Biochemist: The target is the CRISPR system Cms protein Csm2, from Lactobacillales: MATLTTSNYIDKAEKVFDDHWLINNLTTSQIRKLLNLTSRLYDESKVKSYEQLEESINYLRVQFLYQAGRESAVKTLVERANLIEAVKEIKDIDSLRLFSRYMEALVAYHRYKGGED

The starting antibody Fv, with its heavy chain (HC) and light chain (LC) each numbered sequentially, is: VH: EVQLLESGGGLVQPGGSLRLSCAASGFAKGSLYGSWVRQAPGKGLEWVSSILGRNGIIYYADSVKGRFTISRDNSKNTLYLQMNSLRAEDTAVYYCARFGYYYDGNSAGSAVWGQGTTVTVSS VL: QAVLTQPASLSASPGASASLTCTLRSGDDVGEISIYWYQQKPGSPPQYLLRYFSDSVKQQGSGVPSRFSGSKDASANAGILLISGLQSEDEADYYCMIFDSDSIVFGGGTKLTVL

Modelled complex:
């Protein structure tokens, strides 16, 4: 079963930030760093094919794990939001766009629920 | 690691007021946050209220809305629960706690709980 | 309907296994939420045991023996705490908990007796 669908990704993002620890310990700068990595790839997808981006998309997992290794709040986000599995499921431009929208929803809910700066 | 210590419990008559405190100690980052959970004698756990985030977003259980006020003083590293219009059913041990899962070295947990403070509301 | 339903009591023999259920109300989907488990002994605050979302997204509490494990039964819409190799010190009250939008919700608790 897919981790993210067009019908569930917004609700999944909201539930990530039901977690009280994340609201109080994850900063806007930390989560936006992950969004920026994703957005860069999505922006490139407007002029490149999935095949041209595939290696860079697969590498996103390494970039997320690197940030998680440096910051316990990012590690908690990556795990609570199931980001590694969601990235593994990116197999075309449509699923890359879905993942990018999920990351945007996560940033939005973090801010909406009073997340730390 | 964070440790939580509640105080301010006691005996009070119906309609009375009481303020509970929850002092946090140990390593803490960011804004002070936490929740109050109560347990009536012989009963289960009931969430009461939470205060979260840099802006201090507050939530209450329906059973206490309008009567209880959660607050925090970041400079004193202390949460408060102001309880007004107390009723017999508010009789409980009141715990202060933090929820959510995290990794912090070898620590893994979704909550740190205090030892509780007892509130008795009776005529 | 209560948000979370737990049986009030359960008995099991030392060395056996106990399977404690935490059933969500209809309309909620256990597959979409993390289930948190706590143990409480008389006169003490609750202690965190574990969190379970899926086999790949789960967390054991610090110092909690591996004989405590979480799972889900999707057909029953329930989270499950499995305690294997029961010991007398496992006799306690067990609560499940979820985050439900702006709230925290506990189940009613299960009193486990080890006989």

Structural biologist: All structures and changes in binding discussed here are computed predictions, with no measurement to confirm them.

Biochemist: What does LC R51K do?

Structural biologist: It is predicted to be deleterious. This framework arginine forms a salt bridge with target E79, whereas lysine only grazes target W21. The charge is unchanged, so arginine's reach or shape probably matters.

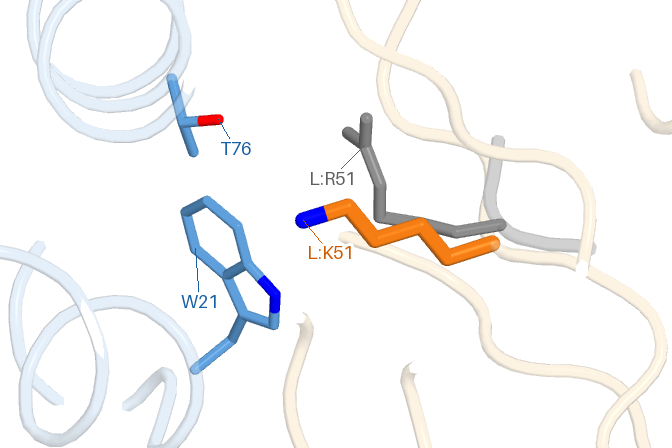
LC R51K near target W21 and T76, with the old binder overlaid on the new pose (old side chain gray, new orange, target residues blue). Here and below, any dashes link polar atoms that lie close in one sampled model; the description keeps to bonds found in a majority of the models.

Biochemist: And LC D102S, in CDR-L3?

Structural biologist: That is a predicted gain. Aspartate has no stable contact, but serine makes backbone hydrogen bonds to target D18 and H20 and also bonds to target K113. Removing a negative charge near D18 may let the loop settle closer. This mutant becomes the incumbent.

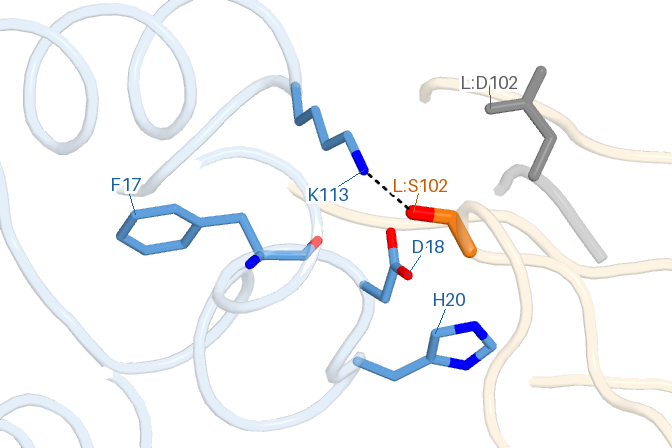
LC D102S beside target F17, D18, H20 and K113.

Biochemist: What about HC Y103S with LC F99S?

Structural biologist: Predicted affinity is much lower. In CDR-H3, the tyrosine rests against target K75 and hydrogen-bonds to E79, and serine does neither. The CDR-L3 phenylalanine covers target D18, D19 and H20, while its replacement reaches only H20. The antibody also moves, losing bonds to target E116 and W21. Either missing ring could be responsible.

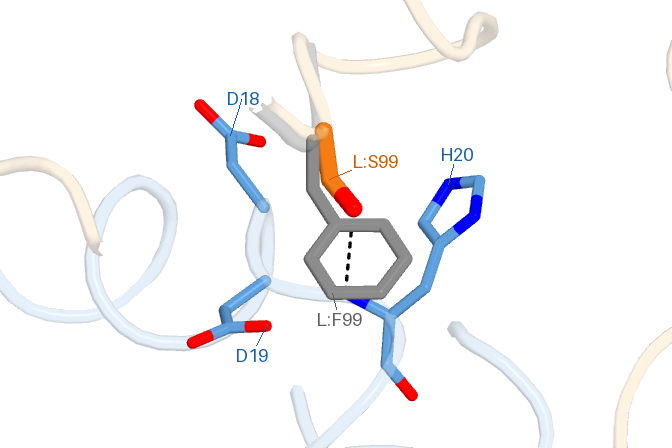
LC F99S near target D18, D19 and H20, with the old binder overlaid on the new pose.

Biochemist: How does LC I104V fare?

Structural biologist: The modelled interaction gets weaker. This CDR-L3 isoleucine lies against target H20, which the shorter valine hardly reaches. The antibody repositions, gaining contacts elsewhere but losing hydrogen bonds to target E116 and W21, so the cost may not be purely local.

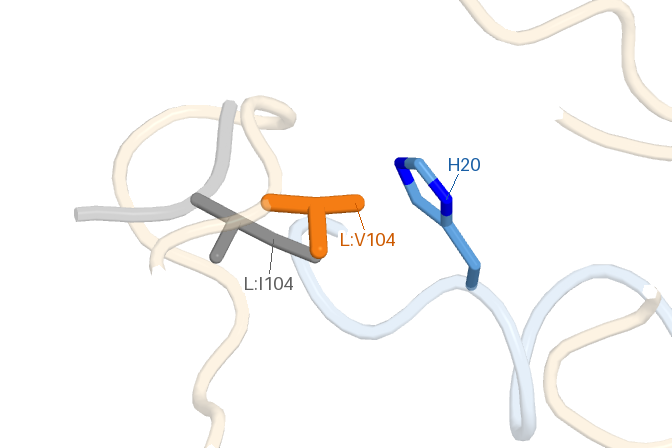
LC I104V beside target H20.

Biochemist: Suppose HC R54K is paired with LC F99S?

Structural biologist: That gives a large predicted loss. In the incumbent, the CDR-H2 arginine forms a salt bridge with target D117 and backbone bonds to G114 and E116, while LC F99 covers target D18 to H20. The mutant cannot be placed reliably, so its contacts offer no explanation.

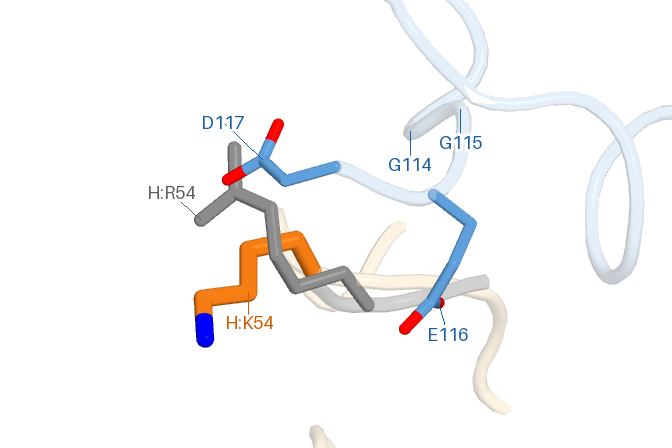
HC R54K with target G114, G115, E116 and D117.

Biochemist: What happens with HC G53F and LC S102T?

Structural biologist: They are predicted to be strongly deleterious, and the binding arrangement becomes uncertain. The CDR-H2 glycine bonds through its backbone to target N24, where a ring may not fit. Threonine's extra methyl could also disturb the serine's bonds, but the effects can't be separated.

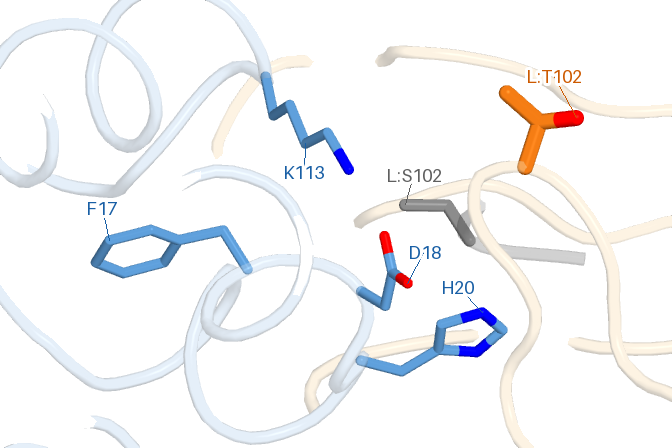
LC S102T near target F17, D18, H20 and K113, with the mutant overlaid on the earlier pose.

Biochemist: And reversing a charge in CDR-L1, with LC E32K?

Structural biologist: Predicted affinity is lower. Glutamate pairs with target K12, whereas lysine merely brushes target K15. A positive charge probably suits these two lysines poorly, and new bonds elsewhere to target T76 and D18 don't compensate.

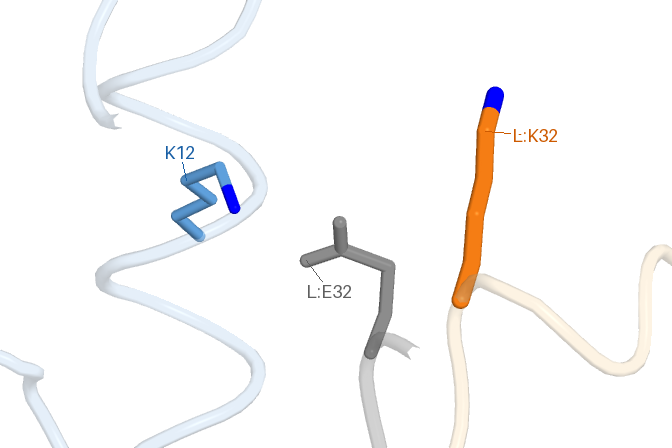
LC E32K beside target K12.

Biochemist: What about HC F99I with the reversion LC S102D?

Structural biologist: The predicted loss is large, with no dependable structure. The reversion removes a serine already favored over aspartate. HC F99, in CDR-H3, shares a backbone bond with target W21 that a branched isoleucine might distort, though its share of the loss is unknown.

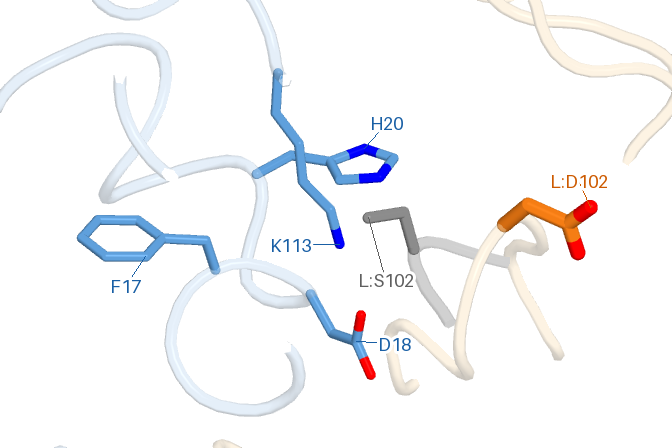
LC S102D with target F17, D18, H20 and K113.

Biochemist: How about LC S102Y alone?

Structural biologist: The modelled interaction gets much weaker. Tyrosine gives up the serine's hydrogen bonds and only skims target E14 and K113. HC backbone bonds to target G114 and W21 disappear too, suggesting that bulk here disturbs the wider interface.

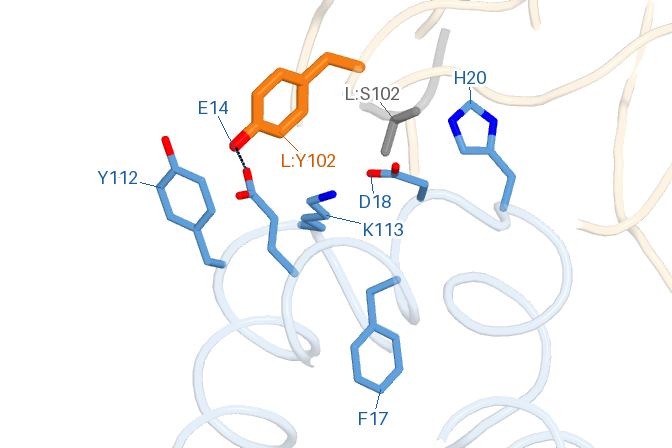
LC S102Y among target E14, F17, D18, H20, Y112 and K113.

Biochemist: What do LC F99R and LC S101G do together?

Structural biologist: Predicted affinity falls sharply. The incumbent has the ring against target D18 to H20 and a backbone bond from LC S101 to D18. Arginine may fit that surface poorly, and glycine may loosen the loop, but the mutant's placement is too uncertain to tell.

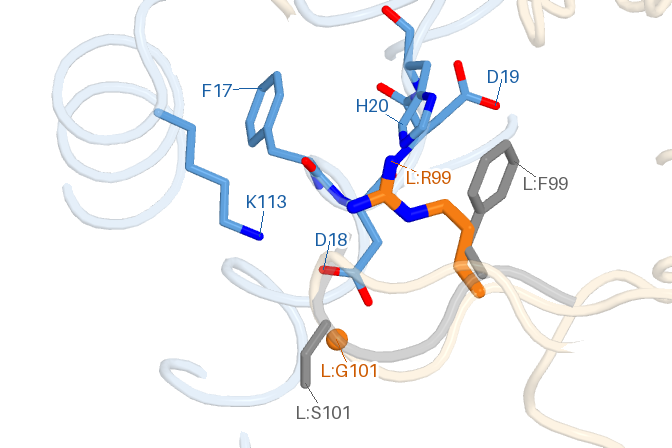
LC F99R and S101G near target F17, D18, D19, H20 and K113, with the mutant overlaid on the earlier pose.

Biochemist: And HC Y33G with HC R54K?

Structural biologist: The pair is predicted to be neutral, so the incumbent stays. Glycine loses the CDR-H1 tyrosine's contact with target N24, while lysine keeps the salt bridge to target D117 and the backbone bond to G114. The antibody resettles, and new contacts with target I23, K15 and W21 may offset several lost hydrogen bonds. Since lysine is tolerated here, LC F99S looks the likelier cause in their earlier pairing.

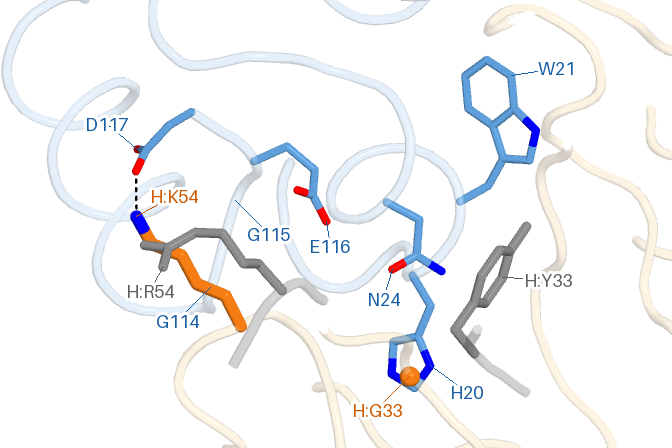
HC R54K and Y33G with target H20, W21, N24 and G114 to D117.

Biochemist: What comes of LC F99S with LC S102R?

Structural biologist: A large predicted loss, without a trustworthy pose. Both original residues engage target D18 and H20, so removing the ring while enlarging the serine may undo CDR-L3's hold on that patch.

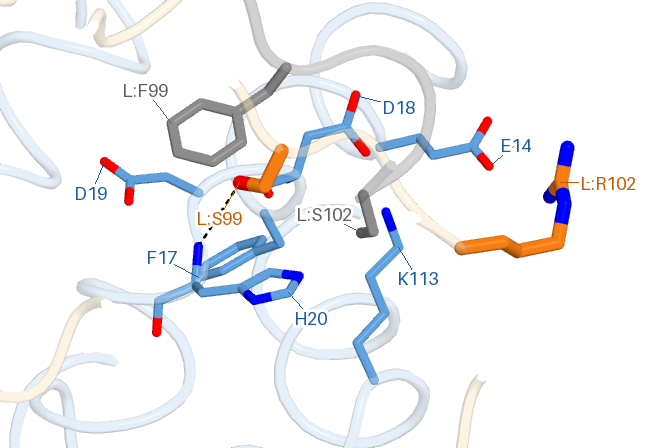
LC F99S and S102R with target E14, F17, D18, D19, H20 and K113.

Biochemist: How does HC G53I do alone?

Structural biologist: It is predicted to be strongly deleterious. The backbone bond to target N24 goes, and isoleucine finds no lasting partner. The antibody slides, with HC G30 now bonding to N24 and HC L32 meeting target H20 in place of HC L52. Together with the phenylalanine mutant, this suggests the position needs glycine's size or flexibility.

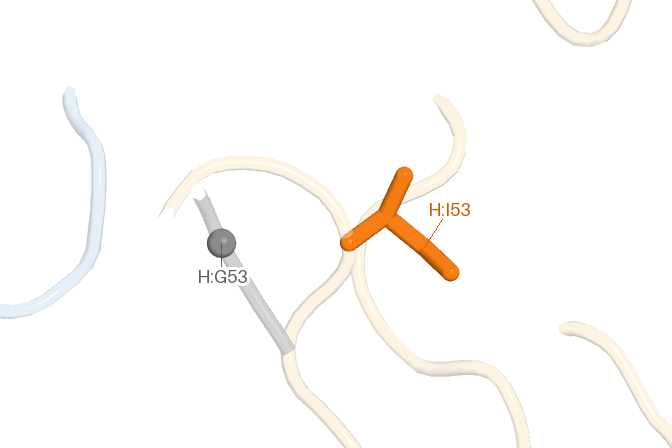
HC G53I, with the old binder overlaid on the new pose and no target residue close enough to draw.

Biochemist: What about HC Y101G with LC S102D?

Structural biologist: The modelled interaction weakens. The CDR-H3 tyrosine contacts target T76 and makes a backbone bond to D19, whereas glycine has only a glancing contact with target W21. Aspartate forfeits the serine's bonds, and the salt bridge to target D117 also goes. The reversion alone could account for a loss, so the tyrosine's importance is unclear.

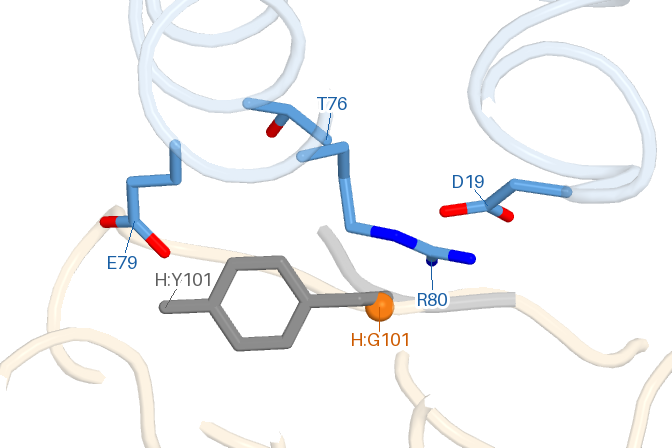
HC Y101G with target D19, T76, E79 and R80.

Biochemist: And HC I57V with LC I104E?

Structural biologist: Predicted affinity is higher, and this mutant becomes the incumbent. In CDR-H2, valine keeps the contact with target K113 and adds G114, while glutamate largely lets go of target H20. The antibody shifts, gaining contacts with target I23, W21 and E79 and losing hydrogen bonds to G114 and E116. LC I104V shows a similar trade with a predicted loss, so these contacts don't fully explain the gain, and neither mutation can be credited alone.

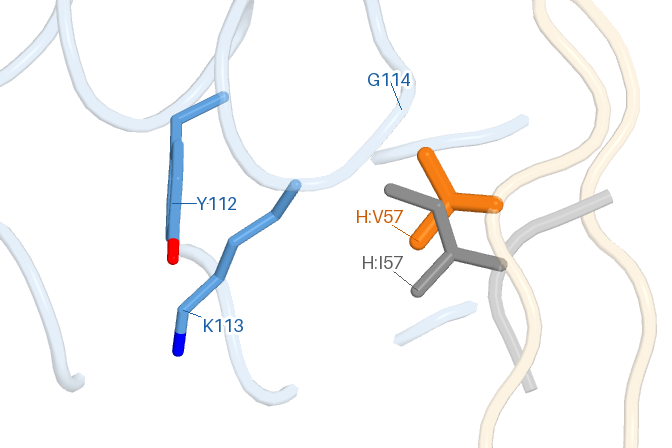
HC I57V beside target Y112, K113 and G114.

Biochemist: Which design is best overall?

Structural biologist: The one carrying LC D102S, HC I57V and LC I104E. Its predicted affinity is far higher than that of the start, and its interface is modelled confidently: VH: EVQLLESGGGLVQPGGSLRLSCAASGFAKGSLYGSWVRQAPGKGLEWVSSILGRNGVIYYADSVKGRFTISRDNSKNTLYLQMNSLRAEDTAVYYCARFGYYYDGNSAGSAVWGQGTTVTVSS VL: QAVLTQPASLSASPGASASLTCTLRSGDDVGEISIYWYQQKPGSPPQYLLRYFSDSVKQQGSGVPSRFSGSKDASANAGILLISGLQSEDEADYYCMIFDSSSEVFGGGTKLTVL

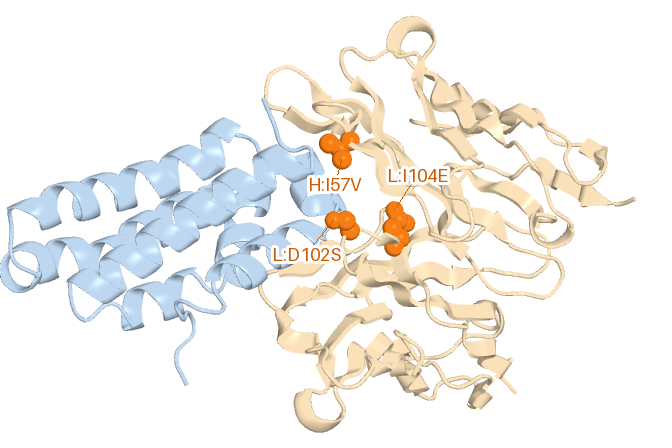
The final complex, with the target pale blue, the binder pale orange and side chains that differ from the start as orange spheres.

Biochemist: So what does this target want from a binder?

Structural biologist: The predictions favor a CDR-L3 fitted closely to target D18, D19 and H20. The clearest preference is for a small, neutral serine at LC 102, which also bonds to target K113. An aromatic LC F99 looks valuable too, although it is only ever changed alongside another residue.

Around that patch, they favor glycine at HC 53 by target N24, an acidic LC 32 facing target K12 and K15, and arginine at LC 51, which ends up against target W21. In the final model, CDR-L2 meets target K75, T76, E79 and R80, and HC R54 bonds to the backbone of target L26 and G115. HC V57 and LC E104 are supported as a pair.

They argue against bulk at HC 53, bulk or negative charge at LC 102, lysine at LC 32 or LC 51, valine on its own at LC 104, and combinations that remove the LC F99 ring.